# Heavy-chain and light-chain mutations in an antibody Fv against a DUF4332 protein

The target was a DUF4332 domain-containing protein from Actinomycetota, possibly a single domain of it. The site lay on a helical stretch near the N-terminus, its adjoining loops and the C-terminal tail.

Target sequence: MPSIEAIEDIGSRHQARLKAADLGSCQNLLTAGATRRGRRVISETVGVAESRVLEWVNKADLMRIRGVSTQYSALLEAVGVDSIRKLRRSRLAQLHQALLDANDSRRNPLVQRLPSHGQIKGWIGQAKRLPQLVK

Starting Fv sequence: VH: QVQLVESGGGVVQPGRSLRLSCAASGFTFSDYVMHWVRQAPGKGLEWVAVINPDSSIKYSVDSVKGRFTISRDNSKNTLFLQMNSLRAEDTAVYYCAKLLGDDDGYYGLDVWGQGTTVTVSS VL: QSVLTQPPSVSAAPGQKVTISCSGSSSKIGVLLESWYQQLPGTAPKLLIYDASKRASGIPDRFSGSKSGTSTTLGITGLQTGDEADYYCGTTPLSTYKQVFGGGTKLTVL

The predicted pose of the binder on its target:
Amino acid sequence: MPSIEAIEDIGSRHQARLKAADLGSCQNLLTAGATRRGRRVISETVGVAESRVLEWVNKADLMRIRGVSTQYSALLEAVGVDSIRKLRRSRLAQLHQALLDANDSRRNPLVQRLPSHGQIKGWIGQAKRLPQLVK
Amino acid sequence: QVQLVESGGGVVQPGRSLRLSCAASGFTFSDYVMHWVRQAPGKGLEWVAVINPDSSIKYSVDSVKGRFTISRDNSKNTLFLQMNSLRAEDTAVYYCAKLLGDDDGYYGLDVWGQGTTVTVSS
Amino acid sequence: QSVLTQPPSVSAAPGQKVTISCSGSSSKIGVLLESWYQQLPGTAPKLLIYDASKRASGIPDRFSGSKSGTSTTLGITGLQTGDEADYYCGTTPLSTYKQVFGGGTKLTVL
């Protein structure tokens, strides 16, 4: 899994604090933040709200899906698919259309290349096979 | 009743291999992070290895890295430790242990087996 | 690997109180949870205290835990001869689950 730098919402000060706490990889952040107690301790360590930590952890969790880039993650968030749980429950045709509509409704598209029907099918399939980690 | 039972220990010569097993019952094994912990005669506890539920996280103590491999079979509720290139300093009682966890957090090792003894001598 | 330092032994009379200290000598790495274990002679360890101060299921309230800075303390009041055991502190970094144990403290009840 990539560095936490792949999560654009994390500012440089927070990245430094996370790295000092051995949370500089998406894997470590996900592992530590998978539970409410872990997120509370991260919140206290970094100095942000627990809800903010959960947002970061959900983005790290989505990085378990092969082919979900930062741009594609932003597009998924724009349609309310901001977690593995929501992705696994998505219907392929409905999600594909929602992603098209969300990207096309913008003056500046979130992605330059829309994900194919096959890519989205692959993402949903992976999400269904992956164990639920974030509690 | 929640239970862990280790097996596969024995007396072996240096350089040989053993495979330890830990049979779990009374809880949903596939939900939990599992550990091996060892204790040399007259010594304290030493953590050996950890594996998470889907085996995507595996770590071991540096002294056994490259020689020991932790694994699990969730369909059989069984934890394993493959021990290769055994050395005299690996002589210990080997415990399997469950990491206490719930939706709110992960805590300490709440369930331990009785241990299985590995003796490595000429 | 982090080092957790415990006194090698402590002793007290039945009915008295004893405390066992556990101090970390390494920098805190990651998010850590602290625990205490009892190992009676010839038996497997048993979890007493987790998250620094919470008692495990079935542990009587004469066992207590506390944390101050980089140190944790196990307290035992109303000592009984059955409390004679080895006691270990431990830490669990949430990022990796790599357990660290202290060297152990032998409690003798005189």

Numbering runs sequentially along each chain, not by an antibody scheme. All structures and outcomes here were model predictions, untested by experiment.

At the start, light-chain V31 (CDR-L1) rested on target V41, and light-chain D51 (CDR-L2) formed a salt bridge with target R37. Light-chain L94, S95 and Y97 (CDR-L3) met target A32, N28 and T31, respectively. In CDR-H2, heavy-chain I57 lay against target Q27 and T31, and heavy-chain D54 against target P131. Heavy-chain D103, D104 and Y106 (CDR-H3) together covered target T35, R36, R37 and K135.

## Light-chain Y97->F

When it came to light-chain Y97->F, predicted binding got better than in the starting design. The mutation removed a hydroxyl and kept the aromatic ring, which still lay against target T31. Elsewhere, heavy-chain Y106 lost its hydrogen bond to target K135.

No new contact explained the gain. A hydroxyl is costly to bury without a partner, so a plain ring may have suited this spot better. The mutant became the current lead.

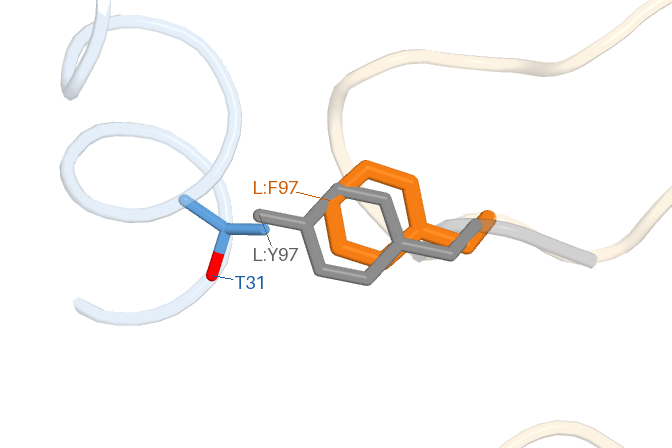
Light-chain Y97->F beside target T31, with the old side chain in gray, the new one in orange and the target in blue. Each close-up shows one of several predicted models, with close polar atoms joined by dashes; only those that persist from model to model count as bonds in the text.

## Light-chain K28->N

The predicted affinity of the light-chain K28->N mutant, set against the current lead, came out behind. This CDR-L1 position had no stable contact with the target as either lysine or the shorter, neutral asparagine, so the contacts did not explain the loss. The lead was unchanged.

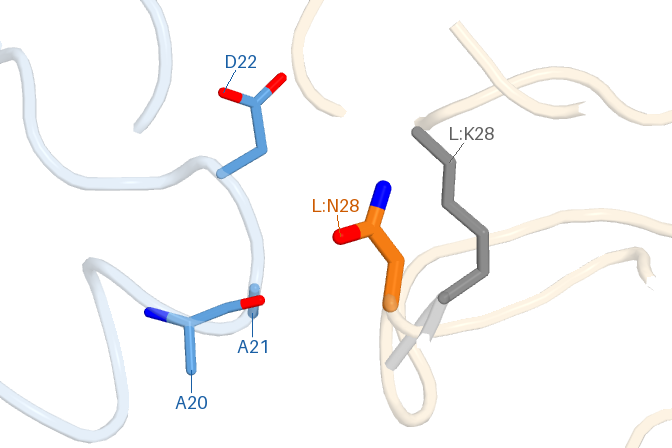
Light-chain K28->N, shown with target A20, A21 and D22.

## Light-chain V31->A and F97->I

The computed outcome of light-chain V31->A with F97->I was a large loss in target engagement. In the lead, the valine had touched target V41 and the phenylalanine target T31, whereas the mutant could not be placed reliably on the target.

Both mutations removed nonpolar surface: alanine lacks valine's branches, and isoleucine lacks a flat ring. Their shares of the loss could not be separated, and neither was kept.

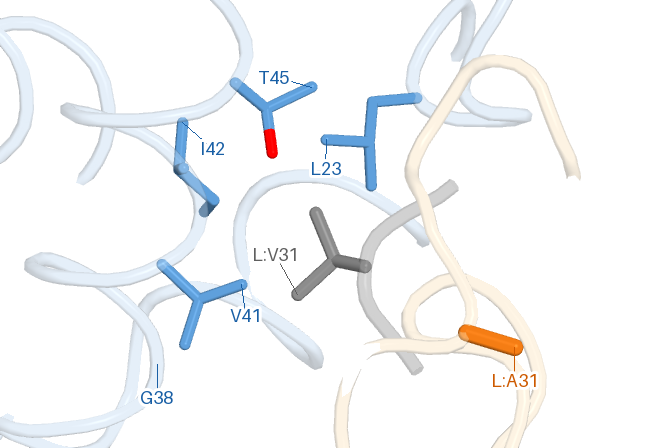
Light-chain V31->A, laid onto the earlier design's pose, with target L23, G38, V41, I42 and T45.

## Light-chain L94->V

With light-chain L94->V, the Fv was predicted to bind less tightly than the current lead. Leucine had both packed against target A32 and made a backbone-to-backbone hydrogen bond with it. Valine kept only the packing, and neighbouring light-chain S95 lost a hydrogen bond to target D22.

Valine branches right next to the backbone, which may have nudged CDR-L3 away from the shape that allowed those bonds. Leucine stayed.

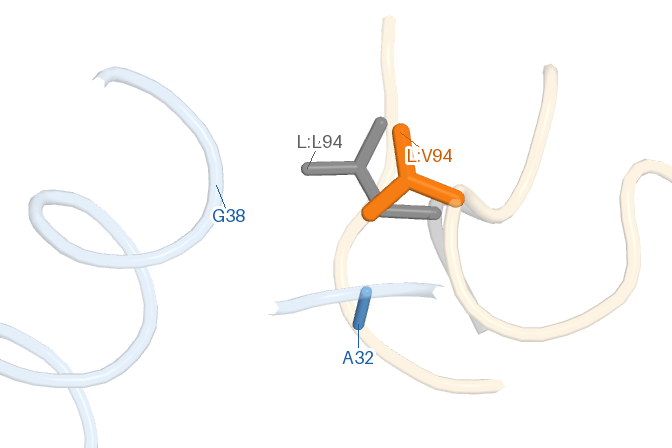
Light-chain L94->V with target A32 and G38.

## Light-chain K28->N and V31->A

Within the light chain, K28->N together with V31->A sharply decreased modelled affinity relative to the current lead. No dependable bound arrangement emerged, so new contacts could not be read.

K28->N alone had cost less on the same lead, which pointed to V31->A as the source of the extra damage. Alanine was probably too short to replace valine against target V41. The pair was dropped.

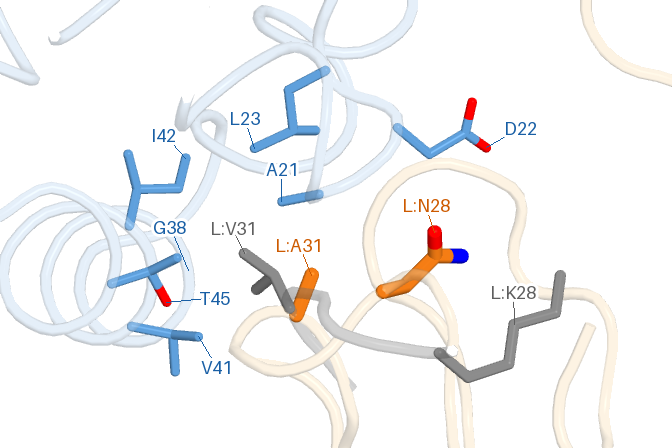
Light-chain V31->A and K28->N with target A21, D22, L23, G38, V41, I42 and T45.

## Light-chain F97->S

After light-chain F97->S, predicted affinity was far lower than that of the current lead. A small polar side chain replaced the ring that had covered target T31, and the Fv's position on the target became uncertain. Since this mutation came alone, it suggested that nonpolar bulk here helped seat the Fv. Phenylalanine was retained.

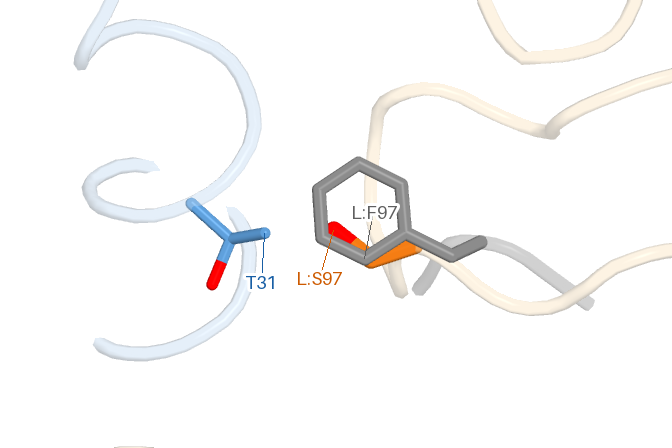
Light-chain F97->S with target T31.

## Heavy-chain I57->L and light-chain P93->K

When it came to heavy-chain I57->L with light-chain P93->K, modelled binding improved on the current lead. Heavy-chain I57 had leaned on target T31, while leucine leaned on target Q27. Light-chain P93 had made no lasting contact, but lysine reached from CDR-L3 to form a salt bridge with target D22. Light-chain V31 also picked up target L23.

The new charge pair and wider hydrophobic contact were plausible reasons, although neither mutation was tested alone. Both were carried forward, with light-chain F97, as the current lead.

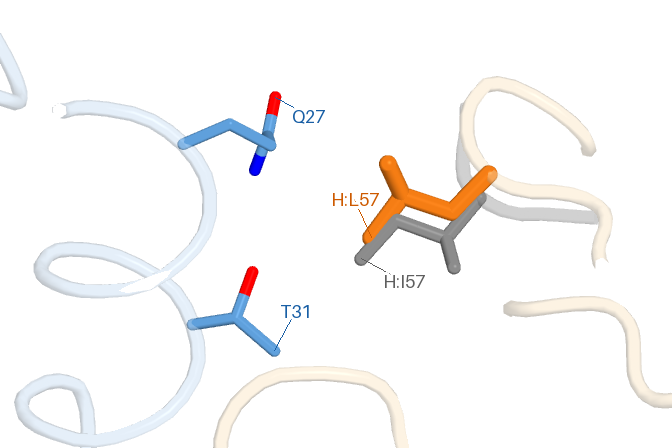
Heavy-chain I57->L with target Q27 and T31.

## Light-chain K28->N in the K93 background

The predicted affinity of the light-chain K28->N mutant, set against this newer lead, came out ahead. Again, neither side chain held a contact with the target, leaving the result without a direct structural explanation.

The same mutation had been unfavorable before heavy-chain L57 and light-chain K93 arrived. Perhaps shedding a positive charge helped once the light chain had gained another, but that was conjecture. Light-chain N28 joined the current lead.

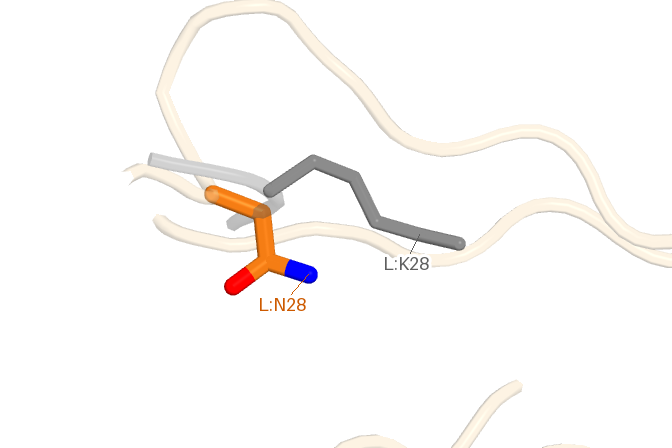
Light-chain K28->N, with no target residue near enough to be drawn.

## Light-chain F97->P

The outcome of light-chain F97->P for predicted engagement was a large loss against the current lead. The ring that had rested on target T31 was gone, and the mutant had no trustworthy placement. Proline also restricts the backbone and lacks an amide hydrogen, so distortion of CDR-L3 may have added to the missing packing. It was not kept.

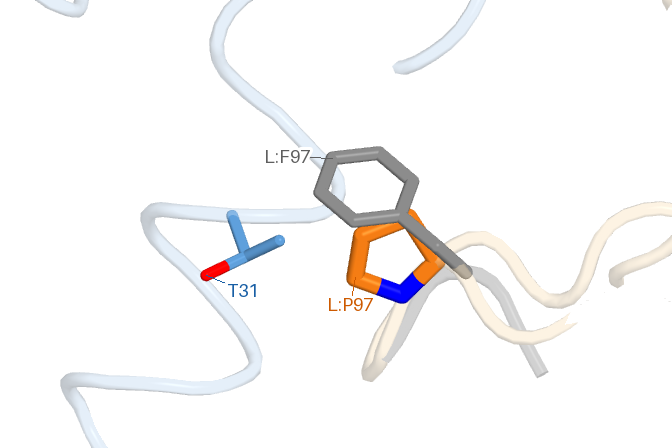
Light-chain F97->P with target T31.

## Heavy-chain D54->I and light-chain F97->I

With heavy-chain D54->I and light-chain F97->I, the Fv was expected to bind far less tightly than the current lead. Heavy-chain D54 had only grazed target P131, whereas isoleucine settled against target P131 and L133. Light-chain I97, however, scarcely reached target T31.

Light-chain V31 lost target L23, and light-chain L33 lost its contact with target R37, which now sat near the like charge of light-chain K54. Heavy-chain D103 gained a backbone hydrogen bond with target R36, and light-chain K93 gained packing against target D22. The gains evidently did not compensate. Other results at light-chain 97 made loss of the ring a likely contributor, but neither mutation was isolated. Both were dropped.

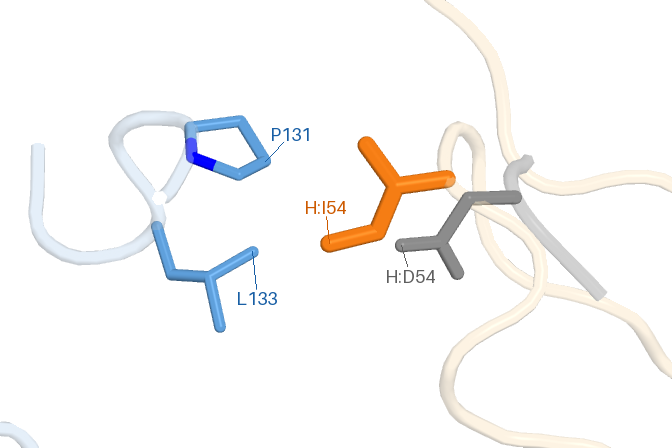
Heavy-chain D54->I with target P131 and L133.

## Light-chain F97->L

Within the light chain, F97->L decreased computed affinity relative to the current lead. Leucine still touched target T31, but heavy-chain L57 moved from target Q27 to T31, and light-chain V31 and L33 let go of target L23 and R37, respectively. Heavy-chain D103 added a backbone hydrogen bond with target R36, and light-chain K93 packed against target D22.

The penalty was milder than with serine or proline, suggesting that a large aliphatic side chain could partly stand in for the ring. The lead kept phenylalanine.

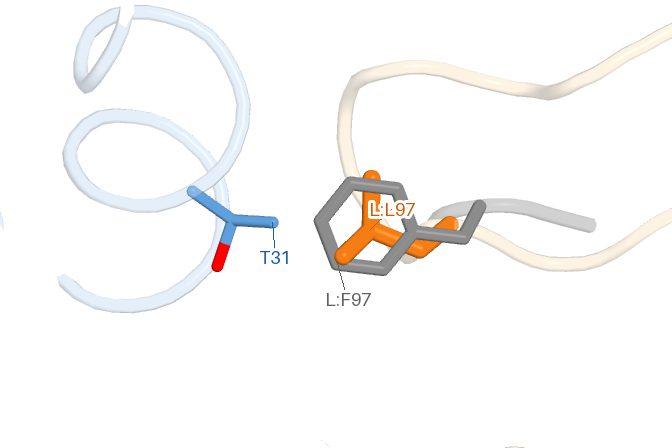
Light-chain F97->L with target T31.

## Heavy-chain D103->Y and light-chain S95->H

After heavy-chain D103->Y and light-chain S95->H, predicted affinity was much lower than in the current lead. Heavy-chain D103 had lain against target K135, while tyrosine only brushed target T35, R36 and K135. Light-chain S95 had touched target N28, and histidine spread across target D22, L23 and N28, hydrogen bonding to D22.

Meanwhile, light-chain K93 lost its salt bridge with target D22. Histidine may have displaced it, and removing an acidic residue beside target K135 may also have hurt. The effects could not be separated, and neither mutation was retained.

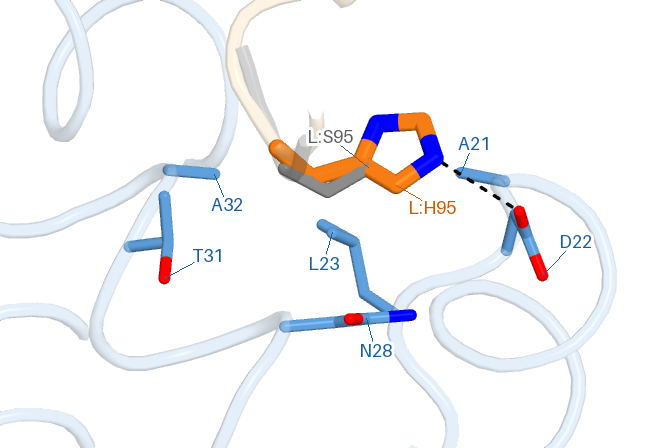
Light-chain S95->H with target A21, D22, L23, N28, T31 and A32.

## Light-chain S95->M

When it came to light-chain S95->M, predicted binding got far worse than that of the current lead. Methionine extended serine's contact with target N28 to D22, L23 and A32, and the Fv shifted on the target.

Heavy-chain Y106 gained a backbone hydrogen bond to target R37, and light-chain L32 and L94 met target V41 and G38. However, light-chain V31 left target L23 and V41, and heavy-chain L57 left target Q27. The longer side chain seemed to make room for itself by unseating other residues. Serine stayed.

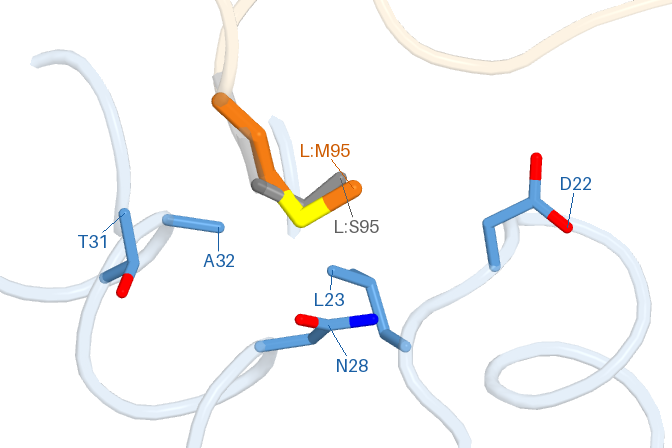
Light-chain S95->M with target D22, L23, N28, T31 and A32.

## Light-chain L33->Y

The modelled affinity of the light-chain L33->Y mutant came out far behind the current lead. Like leucine, tyrosine at this CDR-L1 position lay against target R37. Heavy-chain D104 gained a backbone hydrogen bond to target T35, while light-chain V31 lost target L23.

These modest changes did not readily explain so large a drop, though the ring may have crowded the space around the arginine. The mutation was set aside.

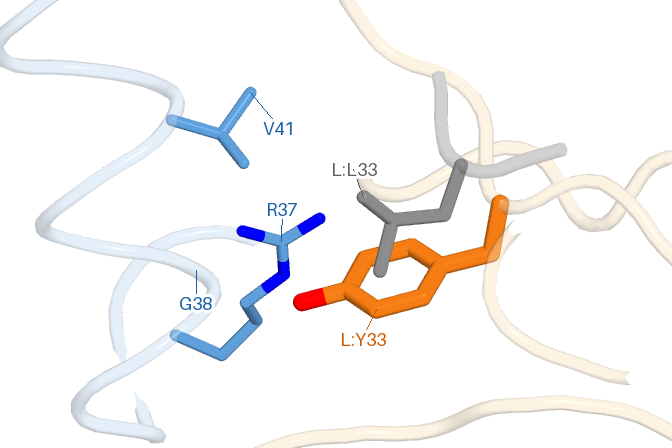
Light-chain L33->Y with target R37, G38 and V41.

## Light-chain V31->W

The predicted outcome of light-chain V31->W was a large loss of engagement compared with the current lead. Valine had nestled among target L23, V41 and I42, but tryptophan found no stable contact. Light-chain L33 also lost target R37. Light-chain E34 gained a salt bridge to that arginine, and light-chain K93 and L94 gained packing with target D22 and V41.

The indole was probably too large for the hydrophobic patch, just as alanine had seemed too small. Valine was kept.

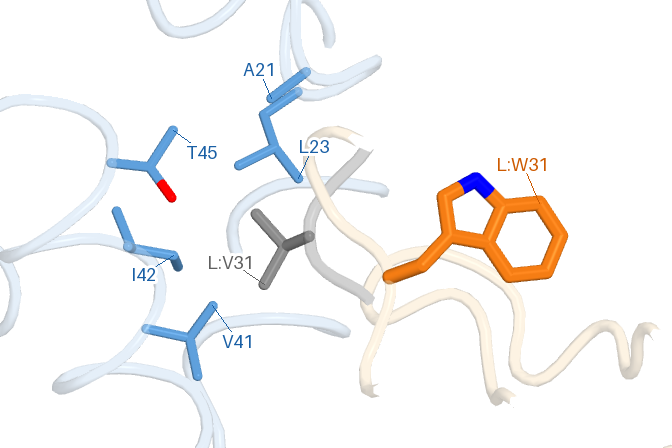
Light-chain V31->W with target A21, L23, V41, I42 and T45.

## Heavy-chain D104->G

With heavy-chain D104->G, the Fv was predicted to bind about as tightly as the current lead. Glycine gave up this CDR-H3 residue's salt bridge with target R36 but preserved the backbone-to-backbone hydrogen bond with target R37.

The salt bridge apparently added little net benefit, as can happen when both charges are otherwise well solvated. The lead remained as it was, with aspartate.

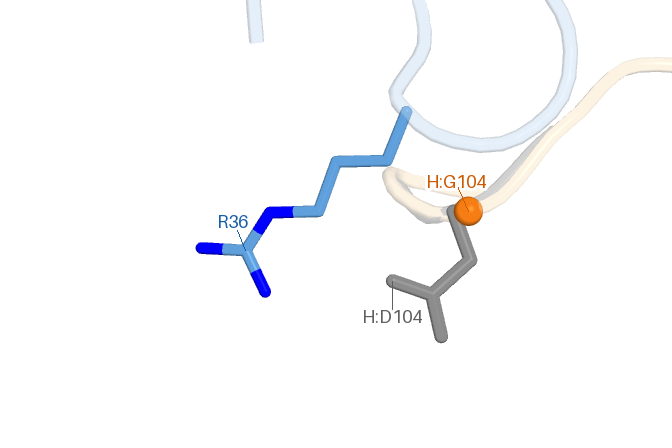
Heavy-chain D104->G with target R36.

## Light-chain S95->L

After light-chain S95->L, computed affinity was far lower than that of the current lead. Leucine touched target L23, T31 and A32 as well as N28, and light-chain D51 gained a salt bridge with target R40. But light-chain K93 lost its salt bridge with target D22, and heavy-chain L57 and Y106 lost target Q27 and T35.

As with methionine and histidine, a larger residue gained local contacts while others disappeared, implying little spare room here. The mutation was not carried forward.

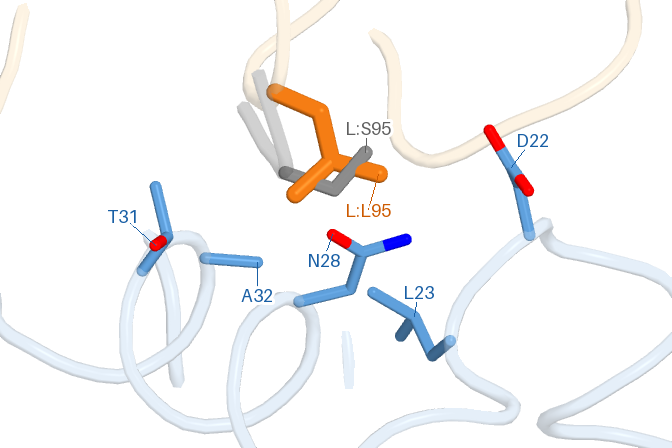
Light-chain S95->L with target D22, L23, N28, T31 and A32.

## The final lead and what the target favored

The best design carried heavy-chain I57->L and light-chain K28->N, P93->K and Y97->F. Its predicted binding was far better than that of the start, and its interface was modelled with confidence.

Final Fv sequence: VH: QVQLVESGGGVVQPGRSLRLSCAASGFTFSDYVMHWVRQAPGKGLEWVAVINPDSSLKYSVDSVKGRFTISRDNSKNTLFLQMNSLRAEDTAVYYCAKLLGDDDGYYGLDVWGQGTTVTVSS VL: QSVLTQPPSVSAAPGQKVTISCSGSSSNIGVLLESWYQQLPGTAPKLLIYDASKRASGIPDRFSGSKSGTSTTLGITGLQTGDEADYYCGTTKLSTFKQVFGGGTKLTVL

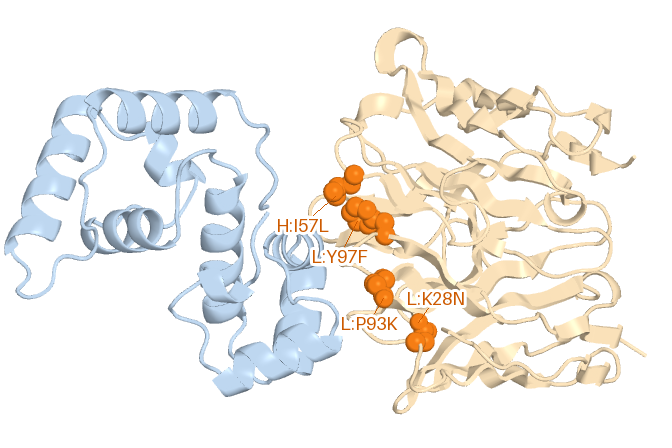
The whole final complex, with the target in pale blue, the Fv in pale orange and the side chains that differ from the start as orange spheres.

The predictions favored closely fitted light-chain side chains: phenylalanine at 97 against target T31, valine at 31 among target L23, V41 and I42, and a small serine at 95 beside target N28. Leucine was preferred at light-chain 94 against target A32, and at light-chain 33 against target R37, which also paired with light-chain D51. Light-chain K93, opposite target D22, and heavy-chain L57, against target Q27, were favored as a pair, and light-chain N28 helped only once they were present. Heavy-chain D103, Y106 and Y107 completed the interface at target K135, T35 and R37, while heavy-chain 104 held its backbone bond without needing a side chain.

The predictions argued against losing the ring at light-chain 97, shrinking or greatly enlarging light-chain 31, putting valine at light-chain 94, or adding bulk at light-chain 33 or 95. They favored preserving the fit of the whole interface over adding contacts at any one position.